# Lecture Notes: Editing a Minibinder Against a Nudix Hydrolase Domain-Containing Protein

The target is a Nudix hydrolase domain-containing protein from Actinomycetes.

Target sequence: MTQRQQVTVDVHVILEQTGHILLCLRAGTGYADGLYCLPSGHLDEGETIVDCAIREAREEVGITIDPKHLQPATVLHHLSPEGRPRVGFFFVTHTWTGEPTNAEPSKCAKVDWVPADLLPDNTVPYTMAGVAHYLAGKTVGLHGW

Starting minibinder: MSKERREDEALEVLLLFVARRLGLSRSEVDEEEGKEYMRENREYFFNLARNVFGITEEEFEEIVQ

Here is the predicted structure of the unmutated complex.
């Protein structure tokens, strides 16, 4: 009997200016601490993926994104190392209100602007895959299968 | 996904990154010259191939050969 795949939806936000993107260095989260990731999180009950992108950007880096400036970057169908399937929506924007800061210091040690095509070696592989697919113009991808 | 398809996708992405690092469009990057650049910058391109596509070191050597 074939069962339906049940997936976690997560949302990632690429803030990009002049070929650089903003990454957060994870700390105190219990997962991938010491690795850089994008502003990101799980899709909450009752919100759209666009709402989630905007919420996560505000919560984690303290900026406001007008939905009209939020563009699709890529979608990854991801199998985590623990064997759990995920669908990750990656958005990109070049326009926002406010200056990005570390707005969630209990879960982030610092935020850094990095060249999008030269991410730190200590970047979460899933994050690296999302950015690489975006830069390559690949709108859908597989990761970890 | 077959090993060949995964390696083909990896090569495509790696060549796009070569183009970006050289300030060129993809169409301006010759495949053999692009592979030479990857070999000269092995650590960076292998790390990219491994983390994005799960490419092993042996597979990477085949890709950039």
């Amino acid at each position: 009997m074939t069962q339906r795949q049940q997936v976690t939806v997560d949302v990632h936000v690429i803030l990009e200016q002049t070929g650089h993107i903003l990454l957060c260095l994870r700390a105190g989260t219990g997962y991938a601490d010491g690795l850089y990731c994008l502003p990101s999180g799980h899709l909450d009950e009752g919100e759209t993926i666009v709402d989630c992108a905007i919420r996560e950007a505000r919560e984690e880096v303290g900026i406001t994104i007008d939905p009209k400036h939020l563009q699709p970057a890529t979608v990854l169908h991801h199998l985590s190392p623990e064997g759990r399937p995920r669908v990750g929506f990656f958005f990109v924007t070049h326009t926002w209100t406010g200056e990005p800061t570390n707005a969630e210091p209990s879960k982030c040690a610092k935020v850094d602007w990095v060249p999008a095509d030269l991410l730190p070696d200590n970047t979460v592989p899933y994050t690296m895959a999302g950015v690489a697919h975006y830069l390559a113009g690949k709108t859908v991808g597989l990761h970890g299968w | 996904m077959s090993k060949e398809r995964r390696e083909d996708e990896a090569l495509e992405v790696l060549l796009l990154f070569v183009a970006r690092r050289l300030g060129l469009s993809r169409s301006e990057v010759d495949e053999e010259e692009g592979k030479e650049y990857m070999r000269e910058n092995r650590e960076y391109f292998f790390n990219l191939a491994r983390n994005v596509f799960g490419i092993t070191e042996e597979e990477f050597e085949e890709i950039v050969q």

Nothing here was measured in a laboratory: the structures and the effects of every edit are computed predictions.

## V52M

The first candidate carried V52M, in helix 3 of the binder. In the starting design, Val52 lay against Met128, Ala129 and Ala132 of the target, a nonpolar patch on a helix.

Predicted affinity decreased sharply, so the starting design remained the current lead. Met52 touched Ala132 and His133 instead, losing Met128 and Ala129. Elsewhere, binder Glu12 lost its salt bridge with target Lys138, Val13 lost its contact with Lys138, and Arg20 lost its contact with Leu135. A likely reason is size: methionine is longer than valine and may not have fitted the same small patch.

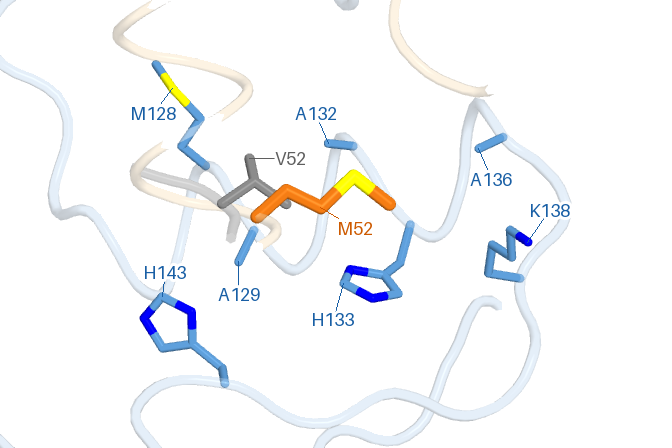
Close-up of V52M, with the old side chain in gray, the new one in orange and target residues including Met128, Ala129, Ala132 and His133 in blue. The close-ups each come from a single predicted structure, whose polar contacts are dashed; only those that persist from model to model count as bonds in the text.

## R21M

The next candidate changed Arg21, in helix 1, to methionine. In the current lead this arginine only grazed Asp117 and Leu118, which sit in a loop of the target.

The edit was predicted to be strongly deleterious, and the lead did not change. The model gave no reliable placement for Met21, so its new contacts cannot be read. One plausible factor is charge: arginine is positive and Asp117 negative, whereas methionine is neutral.

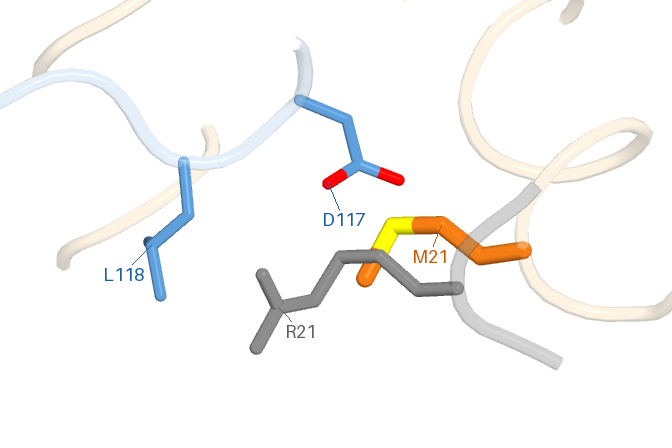
Close-up of R21M beside target residues Asp117 and Leu118.

## L16F/N51F

This candidate joined two edits. Leu16, in helix 1, rested on Ala136 of the target. Asn51, in helix 3, lay against Pro125 and Met128, while its backbone hydrogen-bonded to His143.

The pair came out far behind in the prediction, and the starting design was kept as the lead. Neither phenylalanine could be placed with confidence. Both edits introduced a bulky aromatic ring, which may have been too large for one site or both, but the pair cannot show which edit did the harm.

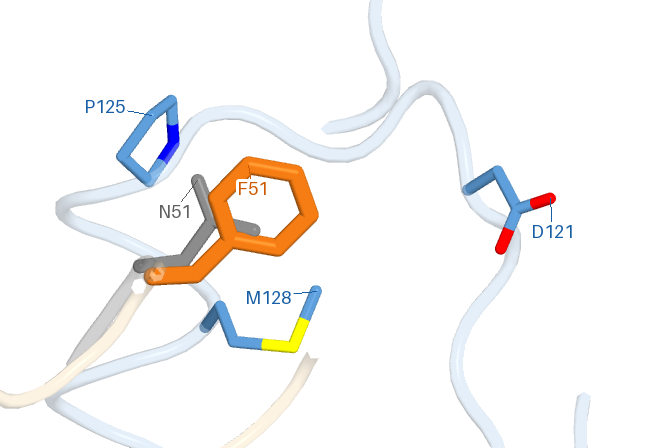
Close-up of N51F, with target residues Asp121, Pro125 and Met128.

## V52F

Position 52 was edited again, this time to phenylalanine. Val52 still held its place against Met128, Ala129 and Ala132 in the current lead.

Predicted affinity decreased, though less steeply than with V52M, and the lead stayed as it was. The binder settled into a different pose, in which Phe52 reached Asp117, Leu119, Met128, Val131, Ala132 and Leu135. A broader set of neighbors did not bring a better prediction. As with methionine, the larger side chain may have been hard to fit without moving the binder.

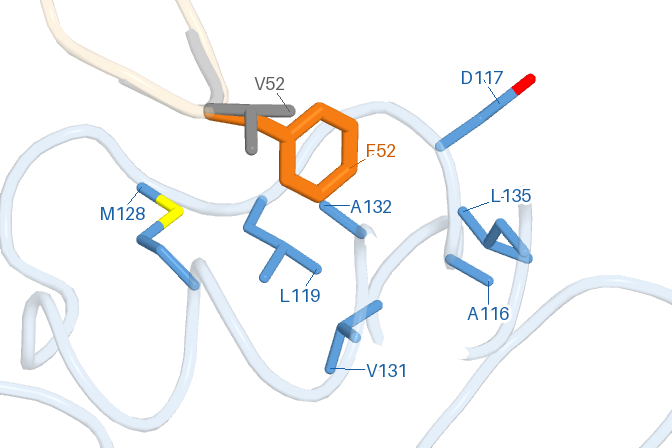
Close-up of V52F, with the old binder laid onto the new pose and target residues including Asp117, Met128, Ala132 and Leu135.

## L16V

Here Leu16 became valine, a trim to a smaller nonpolar side chain. Leu16 touched Ala136 of the target.

The edit was predicted to be beneficial, and the L16V design became the current lead. Val16 kept the contact with Ala136. Around it, binder Arg20 and Arg21 both gained contact with Asp117, and Arg21 formed a salt bridge with it. In exchange, Glu12 lost its salt bridge with Lys138 and Val13 its contact with Ala136. The smaller side chain may have let the arginines engage Asp117 better, though that link is only an inference.

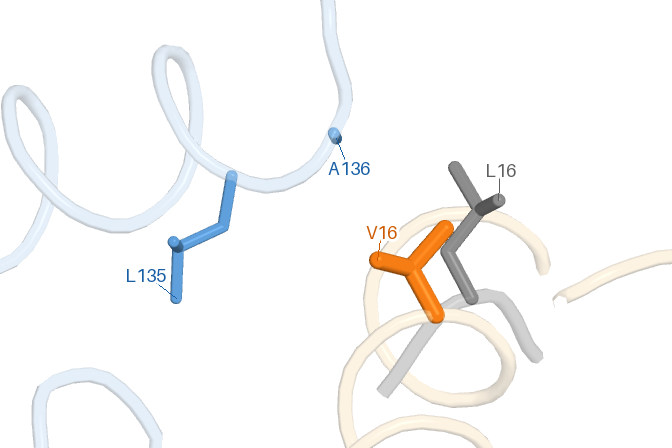
Close-up of L16V, with target residues Leu135 and Ala136.

## R21M again

The same R21M edit was now made in the new lead, where Arg21 had a larger role: it lay against Asp117 and Leu118 and held the salt bridge with Asp117.

The candidate came out behind in the prediction, and the L16V design remained the lead. Met21 made no lasting contact with the target. Other parts of the binder shifted: Val13 touched Ala136, Phe53 touched His133, and the backbone hydrogen bond to His143 passed from Asn51 to Val52. These gains did not make up the difference. Because this was a single edit, the drop belongs to position 21, and the lost charge pairing is the simplest explanation.

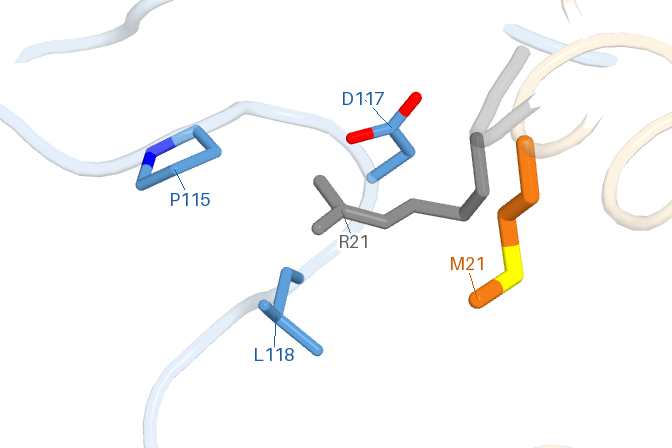
Close-up of R21M in the later design, with target residues Pro115, Asp117 and Leu118.

## R20N/R21V/V52R

Three edits came together. Arg20 touched Asp117 and Leu135 and formed a salt bridge with Asp117. Arg21 lay against Asp117 and Leu118 with its own salt bridge to Asp117. Val52 sat on Met128, Ala129 and Ala132.

Predicted affinity decreased sharply, and the lead was unchanged. None of the three new side chains had a trustworthy position. The set removed two positive charges facing Asp117 and placed a new one at a nonpolar patch, so a poor prediction is easy to rationalize. How the loss divides among the edits is unknown.

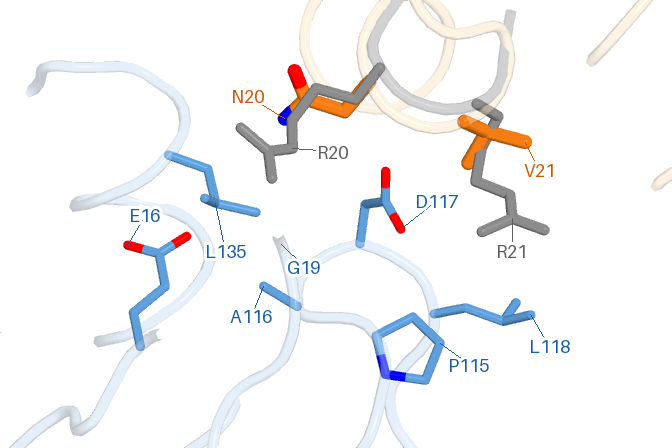
Close-up of R20N and R21V, with the variant laid onto the earlier design's pose and target residues including Glu16, Asp117, Leu118 and Leu135.

## V13W/R21Y/N51F

This candidate changed Val13, which touched Lys138; Arg21, which contacted Asp117 and Leu118 and paired with Asp117; and Asn51, which lay against Pro125 and Met128 with its backbone bonded to His143.

The combination was predicted to be strongly deleterious, and the lead held. No new side chain could be located reliably. Replacing Arg21 with tyrosine removed the positive charge opposite Asp117, a probable contributor, but the added bulk at positions 13 and 51 cannot be separated from it.

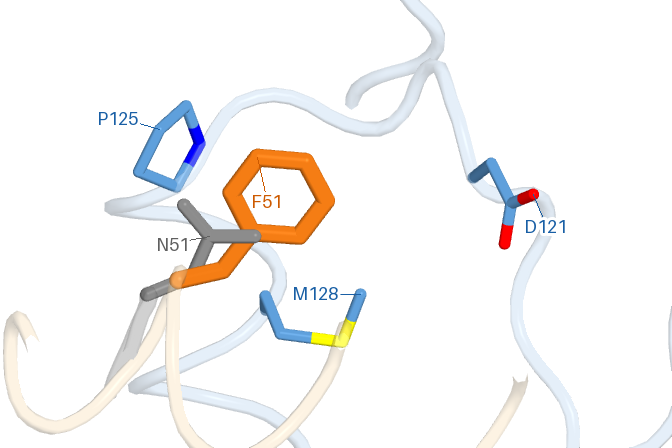
Close-up of N51F in the later design, with target residues Asp121, Pro125 and Met128.

## Y44N/N51Y

Both edits fell in helix 3. The side chain of Tyr44 hydrogen-bonded to the backbone of Asp117 and Leu119 and lay against Leu118. Asn51 touched Pro125 and Met128, and its backbone bonded to His143.

The pair came out behind in the prediction, so the L16V design stayed in place. Asn44 kept only Leu118, and Tyr51 kept Pro125 and Met128 but lost the bond to His143. There were gains too: Val13 touched Ala136, the Arg21 side chain hydrogen-bonded to the Asp117 backbone, and binder Asn47 hydrogen-bonded to Asp121. Arg21, however, left Leu118. The lost hydrogen bonds may have outweighed the new ones, with neither edit singled out.

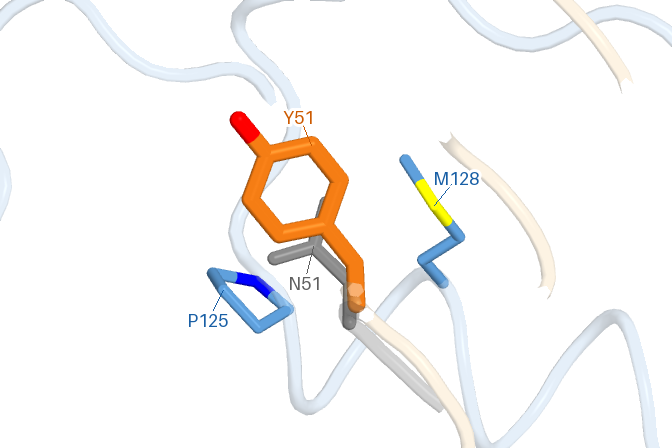
Close-up of N51Y, made together with Y44N, with target residues Pro125 and Met128.

## N51S

Asn51 was next changed alone, to the smaller polar residue serine. The old residue had its usual contacts with Pro125 and Met128 and its backbone bond to His143.

The edit was predicted to be neutral, and the current lead was retained. Ser51 preserved all of those contacts. A small side chain appears to be enough here, which fits the fact that the bond to His143 comes from the binder's backbone.

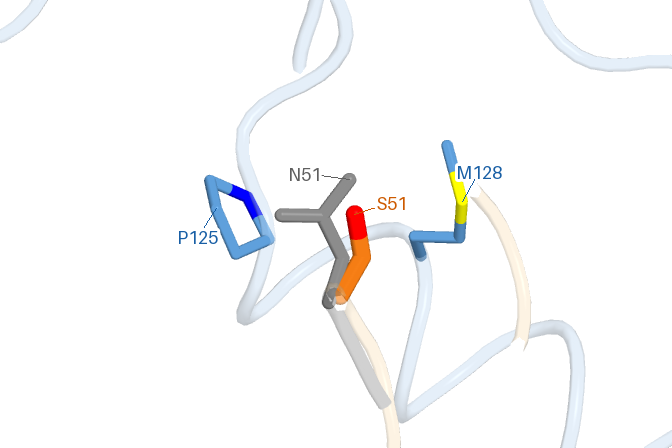
Close-up of N51S, with target residues Pro125 and Met128.

## R20Y/R21K

The neighboring arginines of helix 1 were edited together. Arg20 contacted Asp117 and Leu135, Arg21 contacted Asp117 and Leu118, and each formed a salt bridge with Asp117.

Predicted affinity decreased sharply, leaving the lead as it was. Tyr20 still touched Asp117 and Leu135, and its side chain hydrogen-bonded to the backbone of Leu135. Lys21 made only faint contact with Asp117 and Leu118. Val13 also touched Ala136, and the backbone bond to His143 moved from Asn51 to Val52. Both salt bridges to Asp117 were gone, the likeliest reason for the drop. Lysine kept the positive charge but not the pairing, though the effect of K21 alone was not isolated.

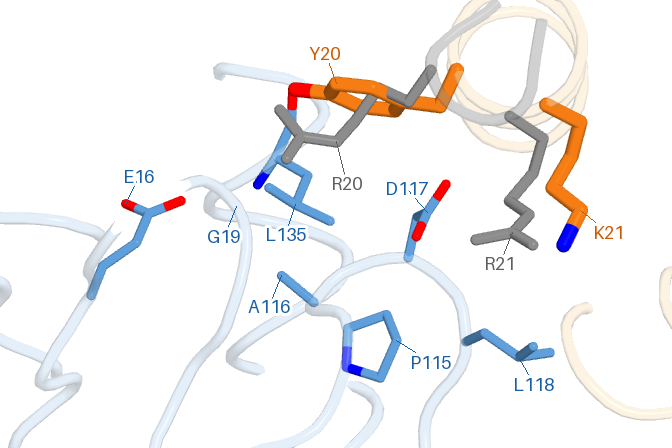
Close-up of R20Y and R21K, with target residues including Glu16, Asp117, Leu118 and Leu135.

## F17Y/L48E

Phe17, in helix 1, lay against Asp117, Ala132 and Leu135. Leu48, in helix 3, touched Met128. This candidate made the first a tyrosine and the second a glutamate.

It came out far behind in the prediction, and the lead did not move. Neither new residue had a dependable position. Glutamate puts a negative charge where a nonpolar side chain had met methionine, a likely cost, but any share due to the added hydroxyl of Tyr17 remains unknown.

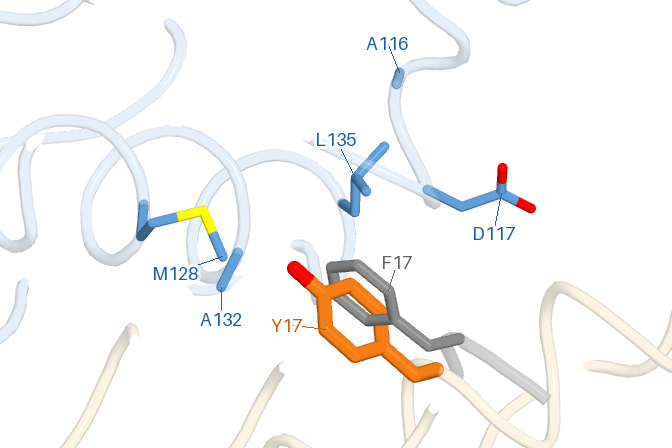
Close-up of F17Y, with target residues including Asp117, Met128, Ala132 and Leu135.

## N51Y

The tyrosine seen earlier beside Y44N was now tried by itself. Asn51 in the lead still touched Pro125 and Met128, with its backbone bonded to His143.

The single edit was predicted to be strongly deleterious, and the L16V design remained the lead. Tyr51 kept Pro125 and Met128, while the bond to His143 passed to the backbone of Val52. Val13 gained Ala136, but Arg20 and Arg21 both lost contact with Asp117, and the Arg21 salt bridge disappeared. The bulk of tyrosine, compared with the well-tolerated serine, is a reasonable suspect.

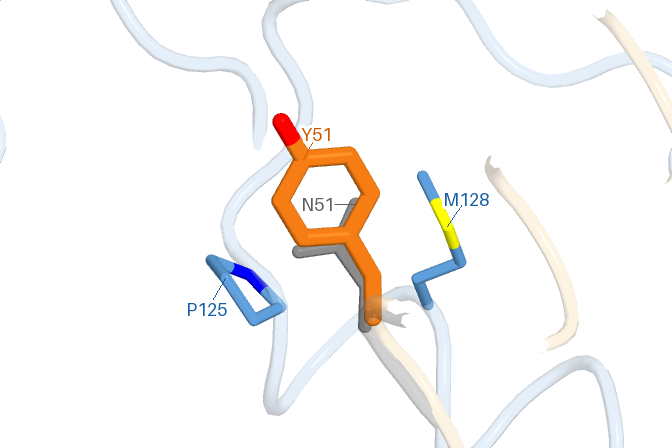
Close-up of N51Y as a single edit, with target residues Pro125 and Met128.

## F17M/L48I/V52T

Three nonpolar contact residues were changed together: Phe17, against Asp117, Ala132 and Leu135; Leu48, against Met128; and Val52, against Met128, Ala129 and Ala132.

Predicted affinity decreased sharply, and the lead was kept. The model could not place any of the replacements with confidence. Threonine is close to valine in size but more polar, which may suit the nonpolar patch less well. The other two edits could equally have mattered.

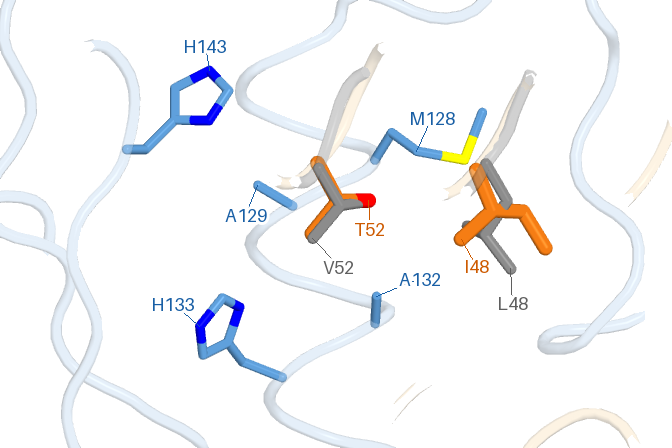
Close-up of V52T and L48I, with target residues including Met128, Ala129, Ala132 and His133.

## F17W

Phe17 was then edited alone, to the larger aromatic residue tryptophan. It lay against Asp117, Ala132 and Leu135 in the lead.

The edit was predicted to be strongly deleterious, and the lead survived unchanged. Trp17 had no reliable placement, so the contacts do not explain the result directly. Since aromaticity was preserved, the greater size of tryptophan is the natural suspect.

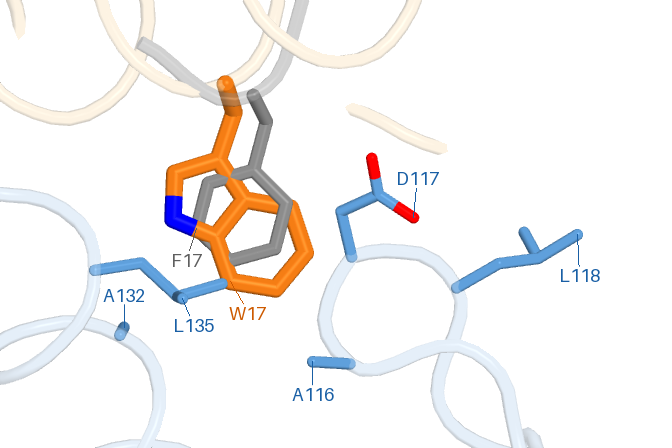
Close-up of F17W, with target residues including Asp117, Leu118, Ala132 and Leu135.

## N51R

Position 51 next received arginine, long and positively charged. Asn51 touched Pro125 and Met128, and its backbone bonded to His143.

The candidate came out far behind in the prediction, and the lead stayed put. The Arg51 side chain hydrogen-bonded to the backbone of Asp121 and Thr123 and touched Asp121 and Met128. Val13 gained Ala136, Phe53 gained His133, and the backbone of Val52 took over the bond to His143. Yet Arg20 and Arg21 lost contact with Asp117, along with the Arg21 salt bridge. The large side chain may have gained its own contacts at the expense of that pairing.

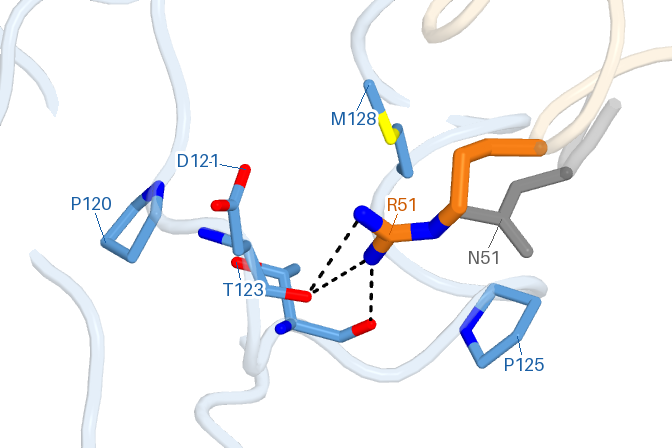
Close-up of N51R, with target residues including Asp121, Thr123, Pro125 and Met128.

## N41H/Y44F

Asn41, in a loop of the binder, had no steady contact with the target. The side chain of Tyr44 hydrogen-bonded to the backbone of Asp117 and Leu119 and lay against Leu118.

The pair was predicted to be beneficial and became the current lead, on top of L16V. His41 still made no steady contact. Phe44 kept Leu118 but, without a hydroxyl, lost both hydrogen bonds. A less polar ring may suit the leucine better, but the gain cannot be assigned to either edit.

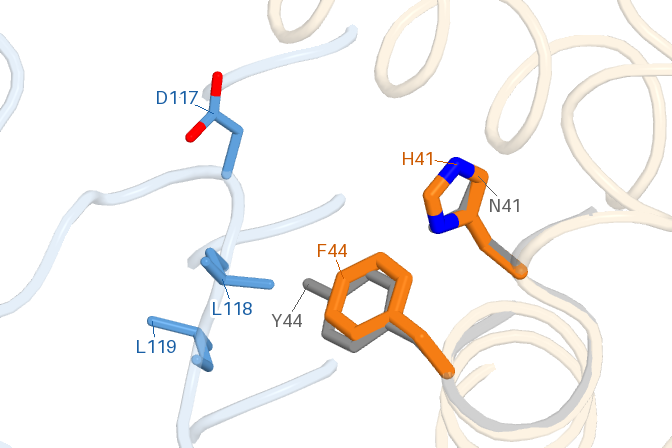
Close-up of Y44F and N41H, with target residues Asp117, Leu118 and Leu119.

## D30P

Asp30, in another binder loop, made no steady contact with the target. This candidate replaced it with proline.

The edit was predicted to be neutral, and the current lead was retained. Pro30 made no steady contact either, consistent with a position away from the interface.

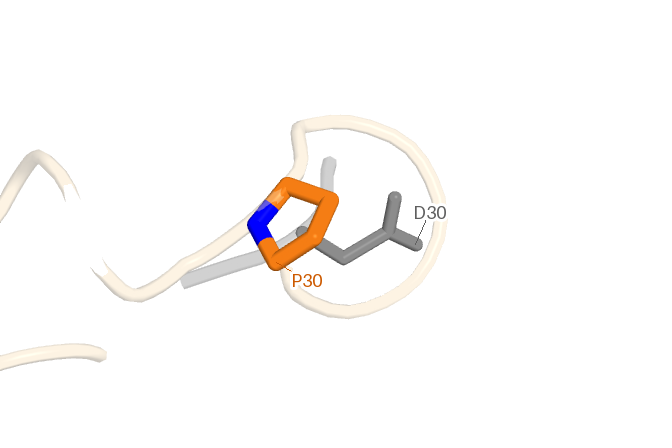
Close-up of D30P, where no target residue is close enough to be drawn.

## L14S/F45Y/N51S

Leu14, in helix 1, and Phe45, in helix 3, had no steady contact with the target. Asn51 lay against Pro125 and Met128, with its backbone bonded to His143. All three were changed together.

The candidate came out ahead in the prediction and became the lead. Ser14 and Tyr45 still made no steady contact, and Ser51 kept every contact of Asn51. Elsewhere, Arg20 exchanged its salt bridge with Asp117 for one with target Glu16, the backbone of Arg21 hydrogen-bonded to Asp117, and Phe44 gained Leu119. The contacts do not show which edit produced these shifts, although N51S alone had been neutral in an earlier lead.

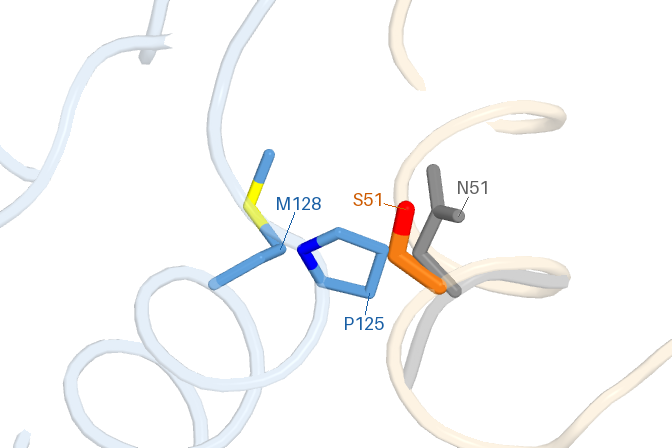
Close-up of N51S, made together with L14S and F45Y, with target residues Pro125 and Met128.

## The final design

The best design overall was this last lead, carrying L14S, L16V, N41H, Y44F, F45Y and N51S. Its predicted affinity was far higher than that of the starting design.

Final minibinder: MSKERREDEALEVSLVFVARRLGLSRSEVDEEEGKEYMREHREFYFNLARSVFGITEEEFEEIVQ

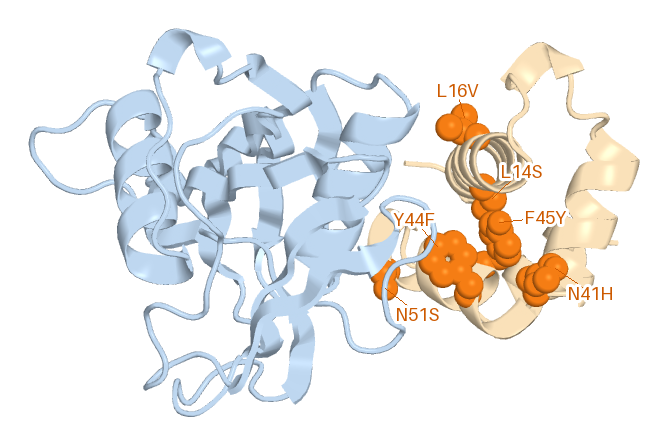
The whole final complex, with the target in pale blue, the binder in pale orange and the side chains that differ from the start as orange spheres.

## What this target wants from a binder

The predictions favor positive charge on helix 1 facing the acidic residues of the target. Arg21 has the firmest support, since methionine lowered the prediction in two backgrounds. Arg20 pairs with Asp117 or Glu16, but it was only ever changed alongside other edits, so its own weight is less certain. Lysine at position 21 was not shown to be an adequate substitute.

Between the helices, the predictions favor nonpolar side chains of fitting size. Phenylalanine at 17 was better than tryptophan, while tyrosine and methionine failed only in combinations. Valine at 52 was better than methionine or phenylalanine, and candidates with arginine or threonine there also fell, again in company. Valine at 16 improved on leucine beside Ala136. Leucine at 48 meets Met128, and neither combination that replaced it did well.

At position 51 the predictions favor something small. Serine matched asparagine, whereas tyrosine and arginine alone were strongly unfavorable, even when they made contacts of their own. Phenylalanine at 44 appeared in an improved pair beside Leu118, so an aromatic, nonpolar residue is a reasonable choice, without proof that it caused the gain.

What to avoid, on this evidence, is bulk at 51 and 52, a larger ring at 17 and the loss of Arg21. New contacts alone are a poor guide: V52F and N51R both gained some and still fell behind. One open point is Glu43, which sits near Asp121 of the target with the same negative charge; no edit tested it.